# Antibody Fv design against a heavy-metal-associated domain

The target is a heavy-metal-associated domain-containing protein from Sporomusaceae: MSQQTVFTFTIEGMACNGCRSKAEKALQTVPGVALASVDLASKQARVEGNVSLPLLRQRIEDLGFTTLVQ

Starting Fv, with VH and VL each numbered sequentially: VH: QVQLVQSGPEVKKPGTSMKISCKASGFTLTNYAIQWVRQARGQRLEWIGWILPKSGITNYAQKFQERVTITRDMSTSTAYMELSSLRSEDTAVYYCAAAFEEFYAYAYWGQGTLVTVSS VL: DIQMTQSPSSLSASVGDRVTITCRASQSVEDSLNWYQQKPGRAPKLLIYAASKLQSGVPSRFSGSGSGTDFTLTISSLQPEDFATYYCQQNFSDVYTFGQGTKLEIK

Predicted structure:
């Protein structure tokens, strides 16, 4: 029924809480995302859902930020 | 002890460029954000831009976008701000300030650098 | 850009007075609002960050309140060393902006 994957990745270029909020909202609007959070201090995005990592990264990069995957 | 030390005052002619250094003493730039701010005599504080030194990512006020470059050298824990095509209205004291990236509270300020632009 | 408007531009007050200074944003900045004190010839000094958080080493007579668009800096009992210019700054957006400043003078 529900099969979800957890993705974590780094977002570079956030120097404000509004930046964090914008990135978080962009991830939350991707179809298939169940949960998304972005932490300003750690610069980590955590996304749960039935969704592709390339799409998540593209949505963030469209805002002008950089993404890094370990 | 944490301190930002800026380069000394400069006198410049119109049309030239200036570059100010801002050296971190007692800490490294890795986990900080740096903003640059200026103030002409008797005027308000004016924001120029910020840099995230770890990544090198910057953002500038629209007014300065075509003339300012903010950089850093991580090996010397030093940030730089360069302003080109100087005009007399660029005469001001220039400050760098640092915030620990967790809170973005700009608690540390350099002593200021006076740049005078005159013929 | 988010415009920050301070009020008043200047005021005169006596030692011991309670002083309030306001800052209004042209759109919501949530709690991402900082207050600075600046004396002539010196760098700004951070007093308050995140609208209401007192910076380490700042006397408790200083306090900040507000969220969204309307913010207040309060000095509960003015001291001689408090005569200075005060600035607010939003760092909610990736383009930071300062208010125009409020000069606090001795009466």
């Amino acid at each position: 029924m529900s099969q979800q994957t957890v993705f974590t990745f780094t977002i570079e270029g956030m120097a404000c809480n509004g930046c964090r909020s914008k990135a978080e909202k962009a991830l939350q609007t991707v179809p298939g995302v169940a949960l998304a959070s972005v932490d300003l201090a750690s610069k980590q995005a955590r996304v749960e859902g039935n969704v592709s990592l390339p799409l998540l990264r593209q949505r963030i990069e469209d805002l002008g930020f950089t993404t890094l995957v370990q | 002890q944490v301190q930002l030390v800026q380069s000394g005052p400069e006198v410049k002619k119109p049309g030239t460029s200036m570059k100010i250094s801002c050296k971190a003493s007692g800490f490294t730039l890795t986990n900080y954000a740096i903003q640059w701010v200026r103030q002409a005599r008797g005027q308000r504080l004016e924001w120029i831009g910020w840099i995230l030194p770890k990544s090198g990512i910057t953002n500038y006020a629209q007014k300065f976008q075509e003339r300012v470059t903010i950089t850093r050298d991580m090996s010397t824990s030093t940030a730089y701000m360069e302003l080109s095509s100087l005009r007399s209205e660029d005469t001001a004291v220039y400050y760098c300030a640092a915030a620990f990236e967790e809170f973005y509270a700009y608690a540390y300020w350099g002593q200021g650098t006076l740049v005078t632009v005159s013929s | 850009d988010i415009q920050m408007t301070q009020s008043p531009s200047s005021l005169s007050a006596s030692v011991g007075d309670r002083v309030t200074i306001t800052c209004r944003a042209s759109q919501s900045v949530e709690d991402s609002l900082n207050w600075y004190q600046q004396k002539p010839g010196r760098a700004p000094k951070l007093l308050i960050y995140a609208a209401s958080k007192l910076q380490s080493g700042v006397p408790s007579r200083f306090s900040g309140s507000g969220s969204g668009t309307d913010f207040t800096l309060t000095i509960s009992s003015l001291q001689p060393e408090d005569f200075a210019t005060y600035y607010c700054q939003q760092n909610f957006s990736d383009v930071y902006t300062f208010g125009q400043g409020t000069k606090l003078e001795i009466k």

Every structure and binding outcome here is computed, not measured.

## VH Trp50Phe + Leu52Met + Glu102Ile + VL Asn91Tyr

In CDR-H2, Trp50 and Leu52 rest against target Ala15, with Leu52 also reaching Gly13. Glu102 in CDR-H3 meets target Ala41, and Asn91 in CDR-L3 grazes Cys16 and Asn17. Do these substitutions leave predicted binding unchanged?

No, it drops sharply. The design has no reliable pose, and no single substitution can be blamed. The starting Fv remains the running best.

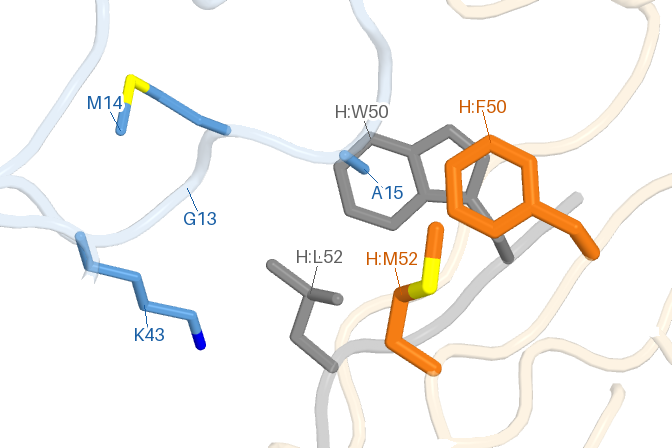
VH Leu52Met and Trp50Phe near target Gly13, Met14, Ala15 and Lys43, with old side chains gray, new ones orange and target residues blue. In every panel, a dashed line is a polar contact in that particular model; the description keeps to bonds found in a majority of the models.

## VH Leu52Tyr

Leu52 lies against target loop residues Gly13 and Ala15. Keep or toss tyrosine here?

Toss; predicted binding worsens. The complex cannot be modelled with confidence, perhaps because a rigid ring fits poorly so near the target's backbone.

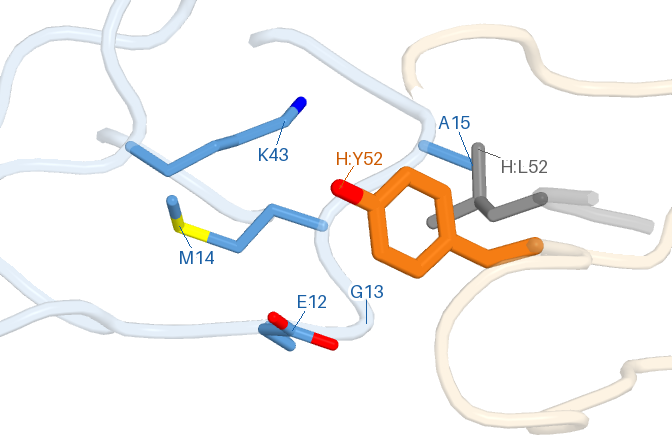
VH Leu52Tyr with target Glu12 through Ala15 and Lys43.

## VH Ser55His

Ser55 in CDR-H2 touches Glu12 on a target strand. How does histidine change modelled binding?

It leaves binding about as is, and serine stays. His55 touches the same glutamate, suggesting that this position has room for a larger side chain.

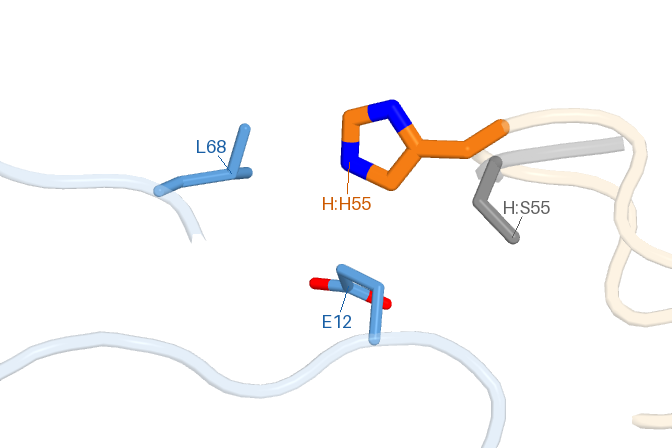
VH Ser55His with target Glu12 and Leu68.

## VH Tyr104Asp

Tyr104 in CDR-H3 hydrogen-bonds to the backbone of target Met14 and leans on Ala15 and Leu40. What happens to predicted affinity with aspartate?

It rises, making this the running best. Asp104 has no stable target contact. Elsewhere, VH Asn31 gains a backbone hydrogen bond to target Lys43, VH Tyr32 replaces Glu102 against Ala41, and VH Leu52 reaches Met14. The benefit may come from these neighbours settling differently.

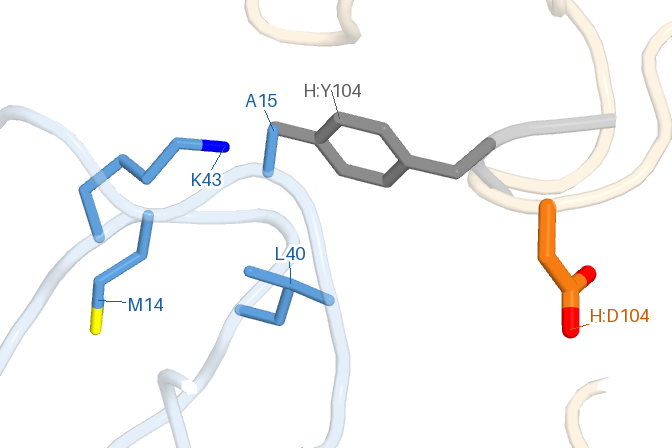
VH Tyr104Asp with target Met14, Ala15, Leu40 and Lys43.

## VL Tyr96Leu

Tyr96 in CDR-L3 hydrogen-bonds to the backbone of target Ala15. Does leucine leave predicted binding unchanged?

No, it goes down, so tyrosine stays. Leu96 makes no lasting contact, probably because it is shorter and lacks the hydroxyl. VH Ser55 also leaves target Glu12, while VL Glu30 trades its hydrogen bond to Asn17 for a salt bridge with Lys25.

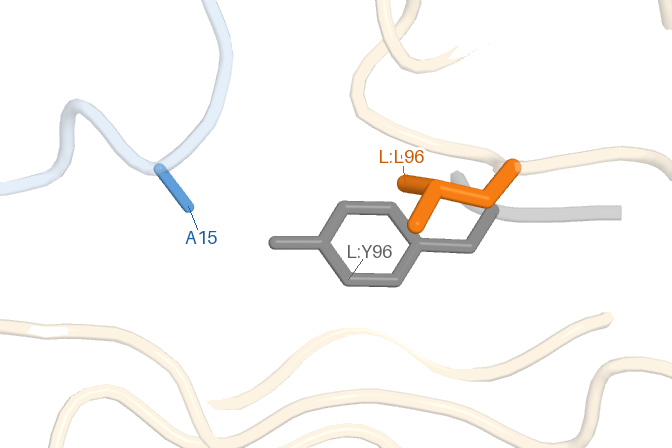
VL Tyr96Leu with target Ala15.

## VH Asp104Phe

Asp104 has no consistent partner on the target. Keep or toss phenylalanine?

Toss; modelled binding worsens. The ring covers target Met14, Ala15, Cys16 and Leu40, but the pose shifts. VH Glu101 gains a salt bridge with Lys43 and new contacts form at Asn17, while VH Asn31, Tyr32 and Phe103 lose their hold on Lys43, Ala41 and Leu40. The contacts alone do not explain why this trade is unfavorable.

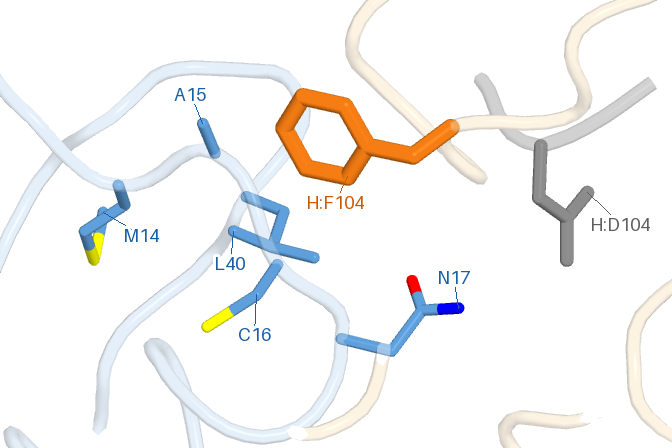
VH Asp104Phe with target Met14 through Asn17 and Leu40.

## VH Leu52Tyr + VL Glu30Val + Phe92Ser + Ser93Leu

Leu52 lies along target Gly13 to Ala15, and Glu30 in CDR-L1 hydrogen-bonds to Asn17. In CDR-L3, Phe92 rests on target Gly18 and shares a backbone hydrogen bond with it, while Ser93 brushes Cys16. How do these substitutions change predicted binding?

They erode it severely and are discarded. No dependable pose emerges. Leu52Tyr was unfavorable alone and may contribute, but the VL effects cannot be separated.

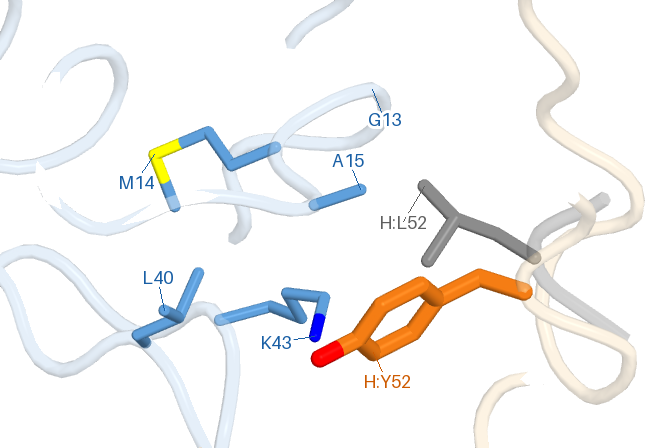
VH Leu52Tyr, overlaid on the running best's pose, with target Gly13, Met14, Ala15, Leu40 and Lys43.

## VH Ser55Met + Asp104Phe + VL Phe92Asp + Ser93Asp

Ser55 touches target Glu12, Asp104 has no steady partner, Phe92 sits on Gly18, and Ser93 skims Cys16. What happens to predicted affinity?

It rises, and all four substitutions enter the running best. In a shifted pose, Met55 stays on Glu12, Phe104 covers Met14 to Cys16 and Leu40, and VH Glu101 pairs with Lys43. Asp92 forms a salt bridge and a backbone hydrogen bond with Lys22 on a target helix, which Asp93 only grazes. Negative charge beside that lysine plausibly helps, though no substitution can take sole credit. Phe104 was unfavorable alone, so context matters.

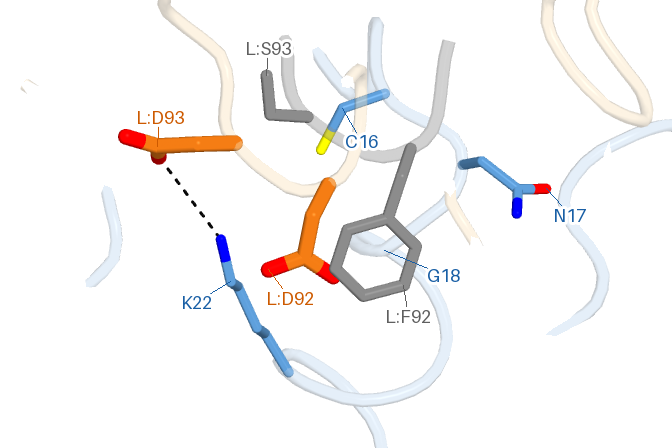
VL Phe92Asp and Ser93Asp with target Cys16, Asn17, Gly18 and Lys22.

## VL Asp94Leu

Asp94 in CDR-L3 makes only glancing contact with target Cys16. Does leucine leave predicted binding unchanged?

No, it goes up, giving a new running best. Leu94 settles against target Gly64 and Phe65, a nonpolar loop patch that likely suits it better than a charged side chain. VL Asp92 also gains a backbone hydrogen bond with Gly18, and VL Tyr96 reaches Cys16, although VH Phe104 leaves Leu40.

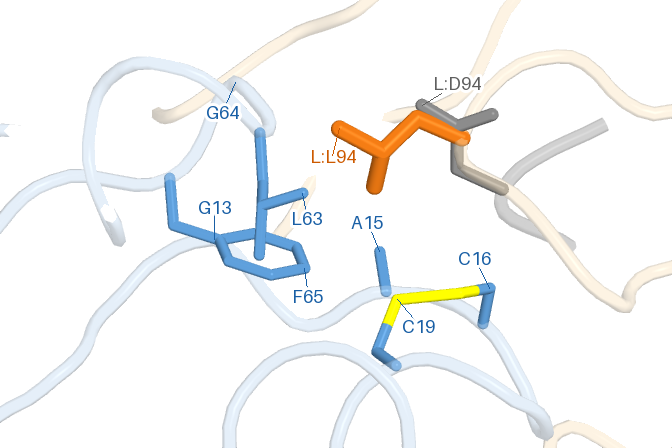
VL Asp94Leu with target Ala15, Cys16, Cys19 and Leu63 through Phe65.

## VL Asn91Phe

Asn91 shares a backbone hydrogen bond with target Asn17. Keep or toss phenylalanine?

Toss; predicted binding worsens greatly. The backbone bond survives, but VH Phe104 gives up Met14 for Asn17, VL Tyr96 leaves Cys16, and VL Glu30 loses its salt bridge with Lys25. The ring may crowd its neighbours, which would also fit the earlier design containing Tyr91.

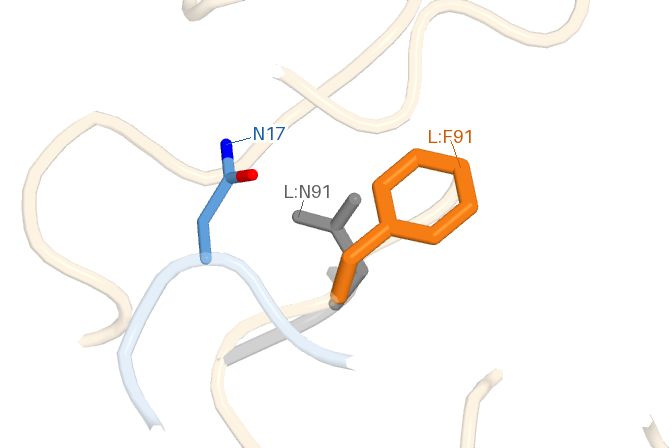
VL Asn91Phe with target Asn17.

## VH Glu102Met

Glu102 now only brushes target Asn17 and Leu40. How does methionine change modelled binding?

It erodes it badly, so glutamate stays. The pose becomes uncertain, and such faint contacts do not explain why. Glutamate may help shape CDR-H3 or complement the target's positive charge.

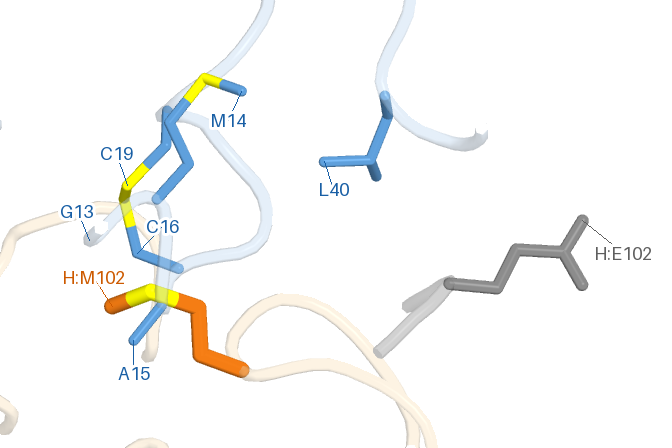
VH Glu102Met, overlaid on the running best's pose, with target Gly13 through Cys16, Cys19 and Leu40.

## VL Asp92Tyr

Asp92 has a backbone hydrogen bond with target Gly18 and a salt bridge with Lys22. What happens to predicted affinity with tyrosine?

It falls, and aspartate stays. Tyr92 keeps the backbone bond and lies against both residues. VL Asp93 takes over the salt bridge, but VL Asp31 loses its hydrogen bond to Asn17. A small acid at 92 seems to suit this helix better than a ring.

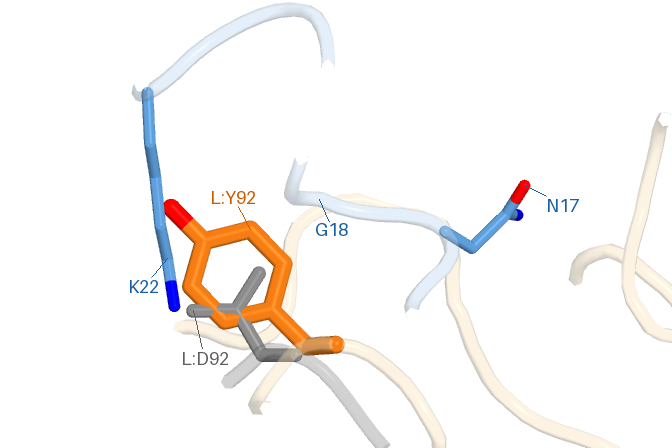
VL Asp92Tyr with target Asn17, Gly18 and Lys22.

## VH Phe104Leu + VL Ser32Ala + Asp93Gly + Leu94Gly

Phe104 covers target Met14 to Cys16, and Ser32 in CDR-L1 hydrogen-bonds to Asn17. Asp93 grazes Cys16 and Lys22, while Leu94 rests on Gly64 and Phe65. Do these substitutions leave predicted binding unchanged?

No, it drops steeply, and none is retained. There is no trustworthy pose. Every side chain shrinks and adjacent glycines may loosen CDR-L3, but the individual costs are unknown.

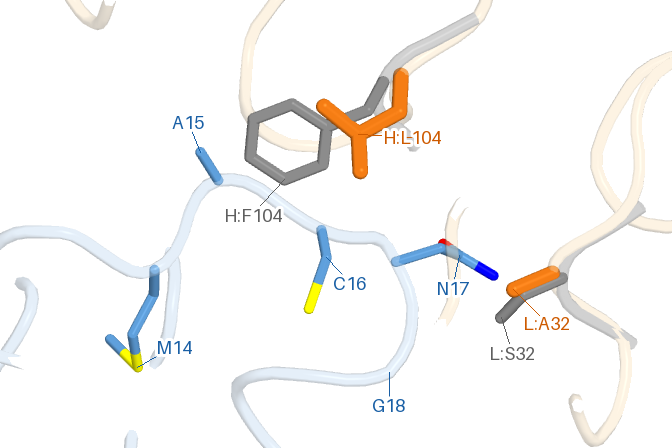
VH Phe104Leu and VL Ser32Ala, overlaid on the running best's pose, with target Met14 through Gly18.

## VH Leu52Arg

Leu52 contacts target Gly13 and Ala15. Keep or toss arginine?

Toss; predicted binding worsens. Arg52 stays on Ala15 and hydrogen-bonds to the Met14 backbone, and VH Lys54 pairs with Glu12. However, the arginine sits close to target Lys43, where repulsion may outweigh those gains. As with tyrosine, extra size could also matter.

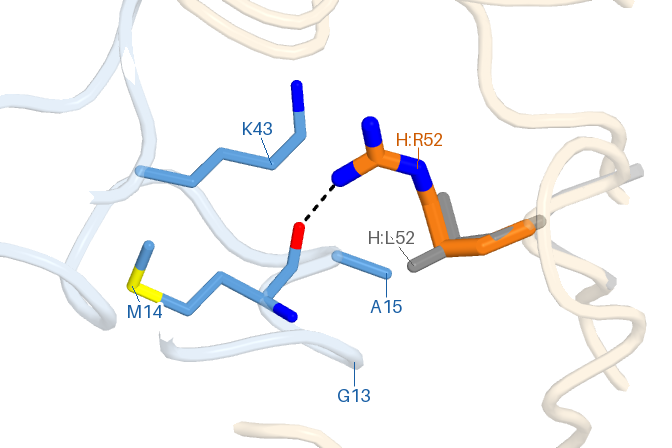
VH Leu52Arg with target Gly13, Met14, Ala15 and Lys43.

## VH Phe104Tyr

Phe104 lies across target Met14, Ala15 and Cys16. How does tyrosine change modelled binding?

It leaves binding essentially as is, so phenylalanine stays. Tyr104 covers the same residues and adds a hydrogen bond to the Met14 backbone, while VL Tyr96 loses contact with Cys16. These changes may cancel.

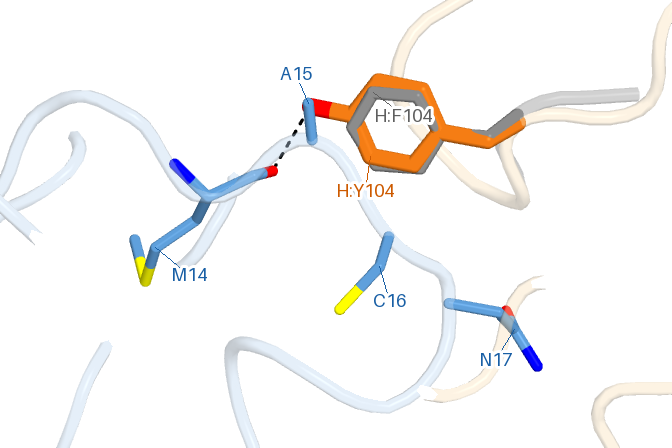
VH Phe104Tyr with target Met14 through Asn17.

## The overall best design

The best design is the one reached with VL Asp94Leu. Relative to the start, it carries VH Ser55Met + Tyr104Phe and VL Phe92Asp + Ser93Asp + Asp94Leu. It has a confidently modelled interface and far better predicted binding.

Its sequence: VH: QVQLVQSGPEVKKPGTSMKISCKASGFTLTNYAIQWVRQARGQRLEWIGWILPKMGITNYAQKFQERVTITRDMSTSTAYMELSSLRSEDTAVYYCAAAFEEFFAYAYWGQGTLVTVSS VL: DIQMTQSPSSLSASVGDRVTITCRASQSVEDSLNWYQQKPGRAPKLLIYAASKLQSGVPSRFSGSGSGTDFTLTISSLQPEDFATYYCQQNDDLVYTFGQGTKLEIK

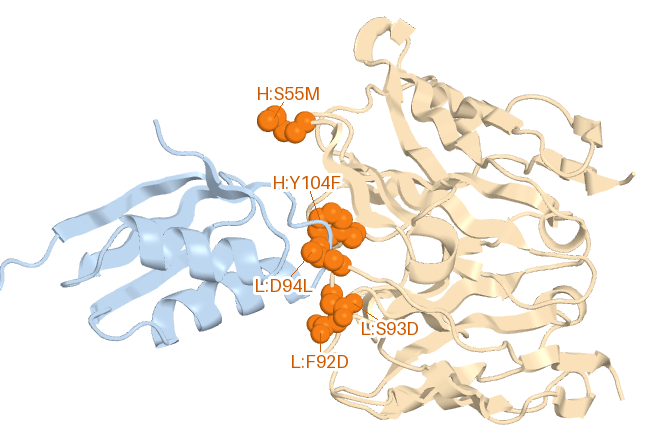
The final complex, with the target pale blue, the Fv pale orange and side chains that differ from the start shown as orange spheres.

## What this target wants

The predictions favor a close fit around the target's Gly13 to Asn17 loop. VH Trp50, Leu52 and Ile57 supply nonpolar packing, and VL Tyr96 bonds to the Ala15 backbone. VL Asp31, Ser32 and the Asn91 backbone hydrogen-bond to Asn17. Either phenylalanine or tyrosine serves at VH 104 in the final setting, although aspartate did better than both earlier. VH 55 appears tolerant.

Around that loop, the predictions favor acids facing the target's lysines: VL Asp92 at Lys22, VL Glu30 at Lys25 and VH Glu101 at Lys43. They also favor nonpolar leucine at VL 94, against Gly64 and Phe65.

They disfavor tyrosine or arginine at VH 52, rings at VL 91 and 92, leucine at VL 96, and replacing VH Glu102 with a nonpolar residue, however little it seems to touch.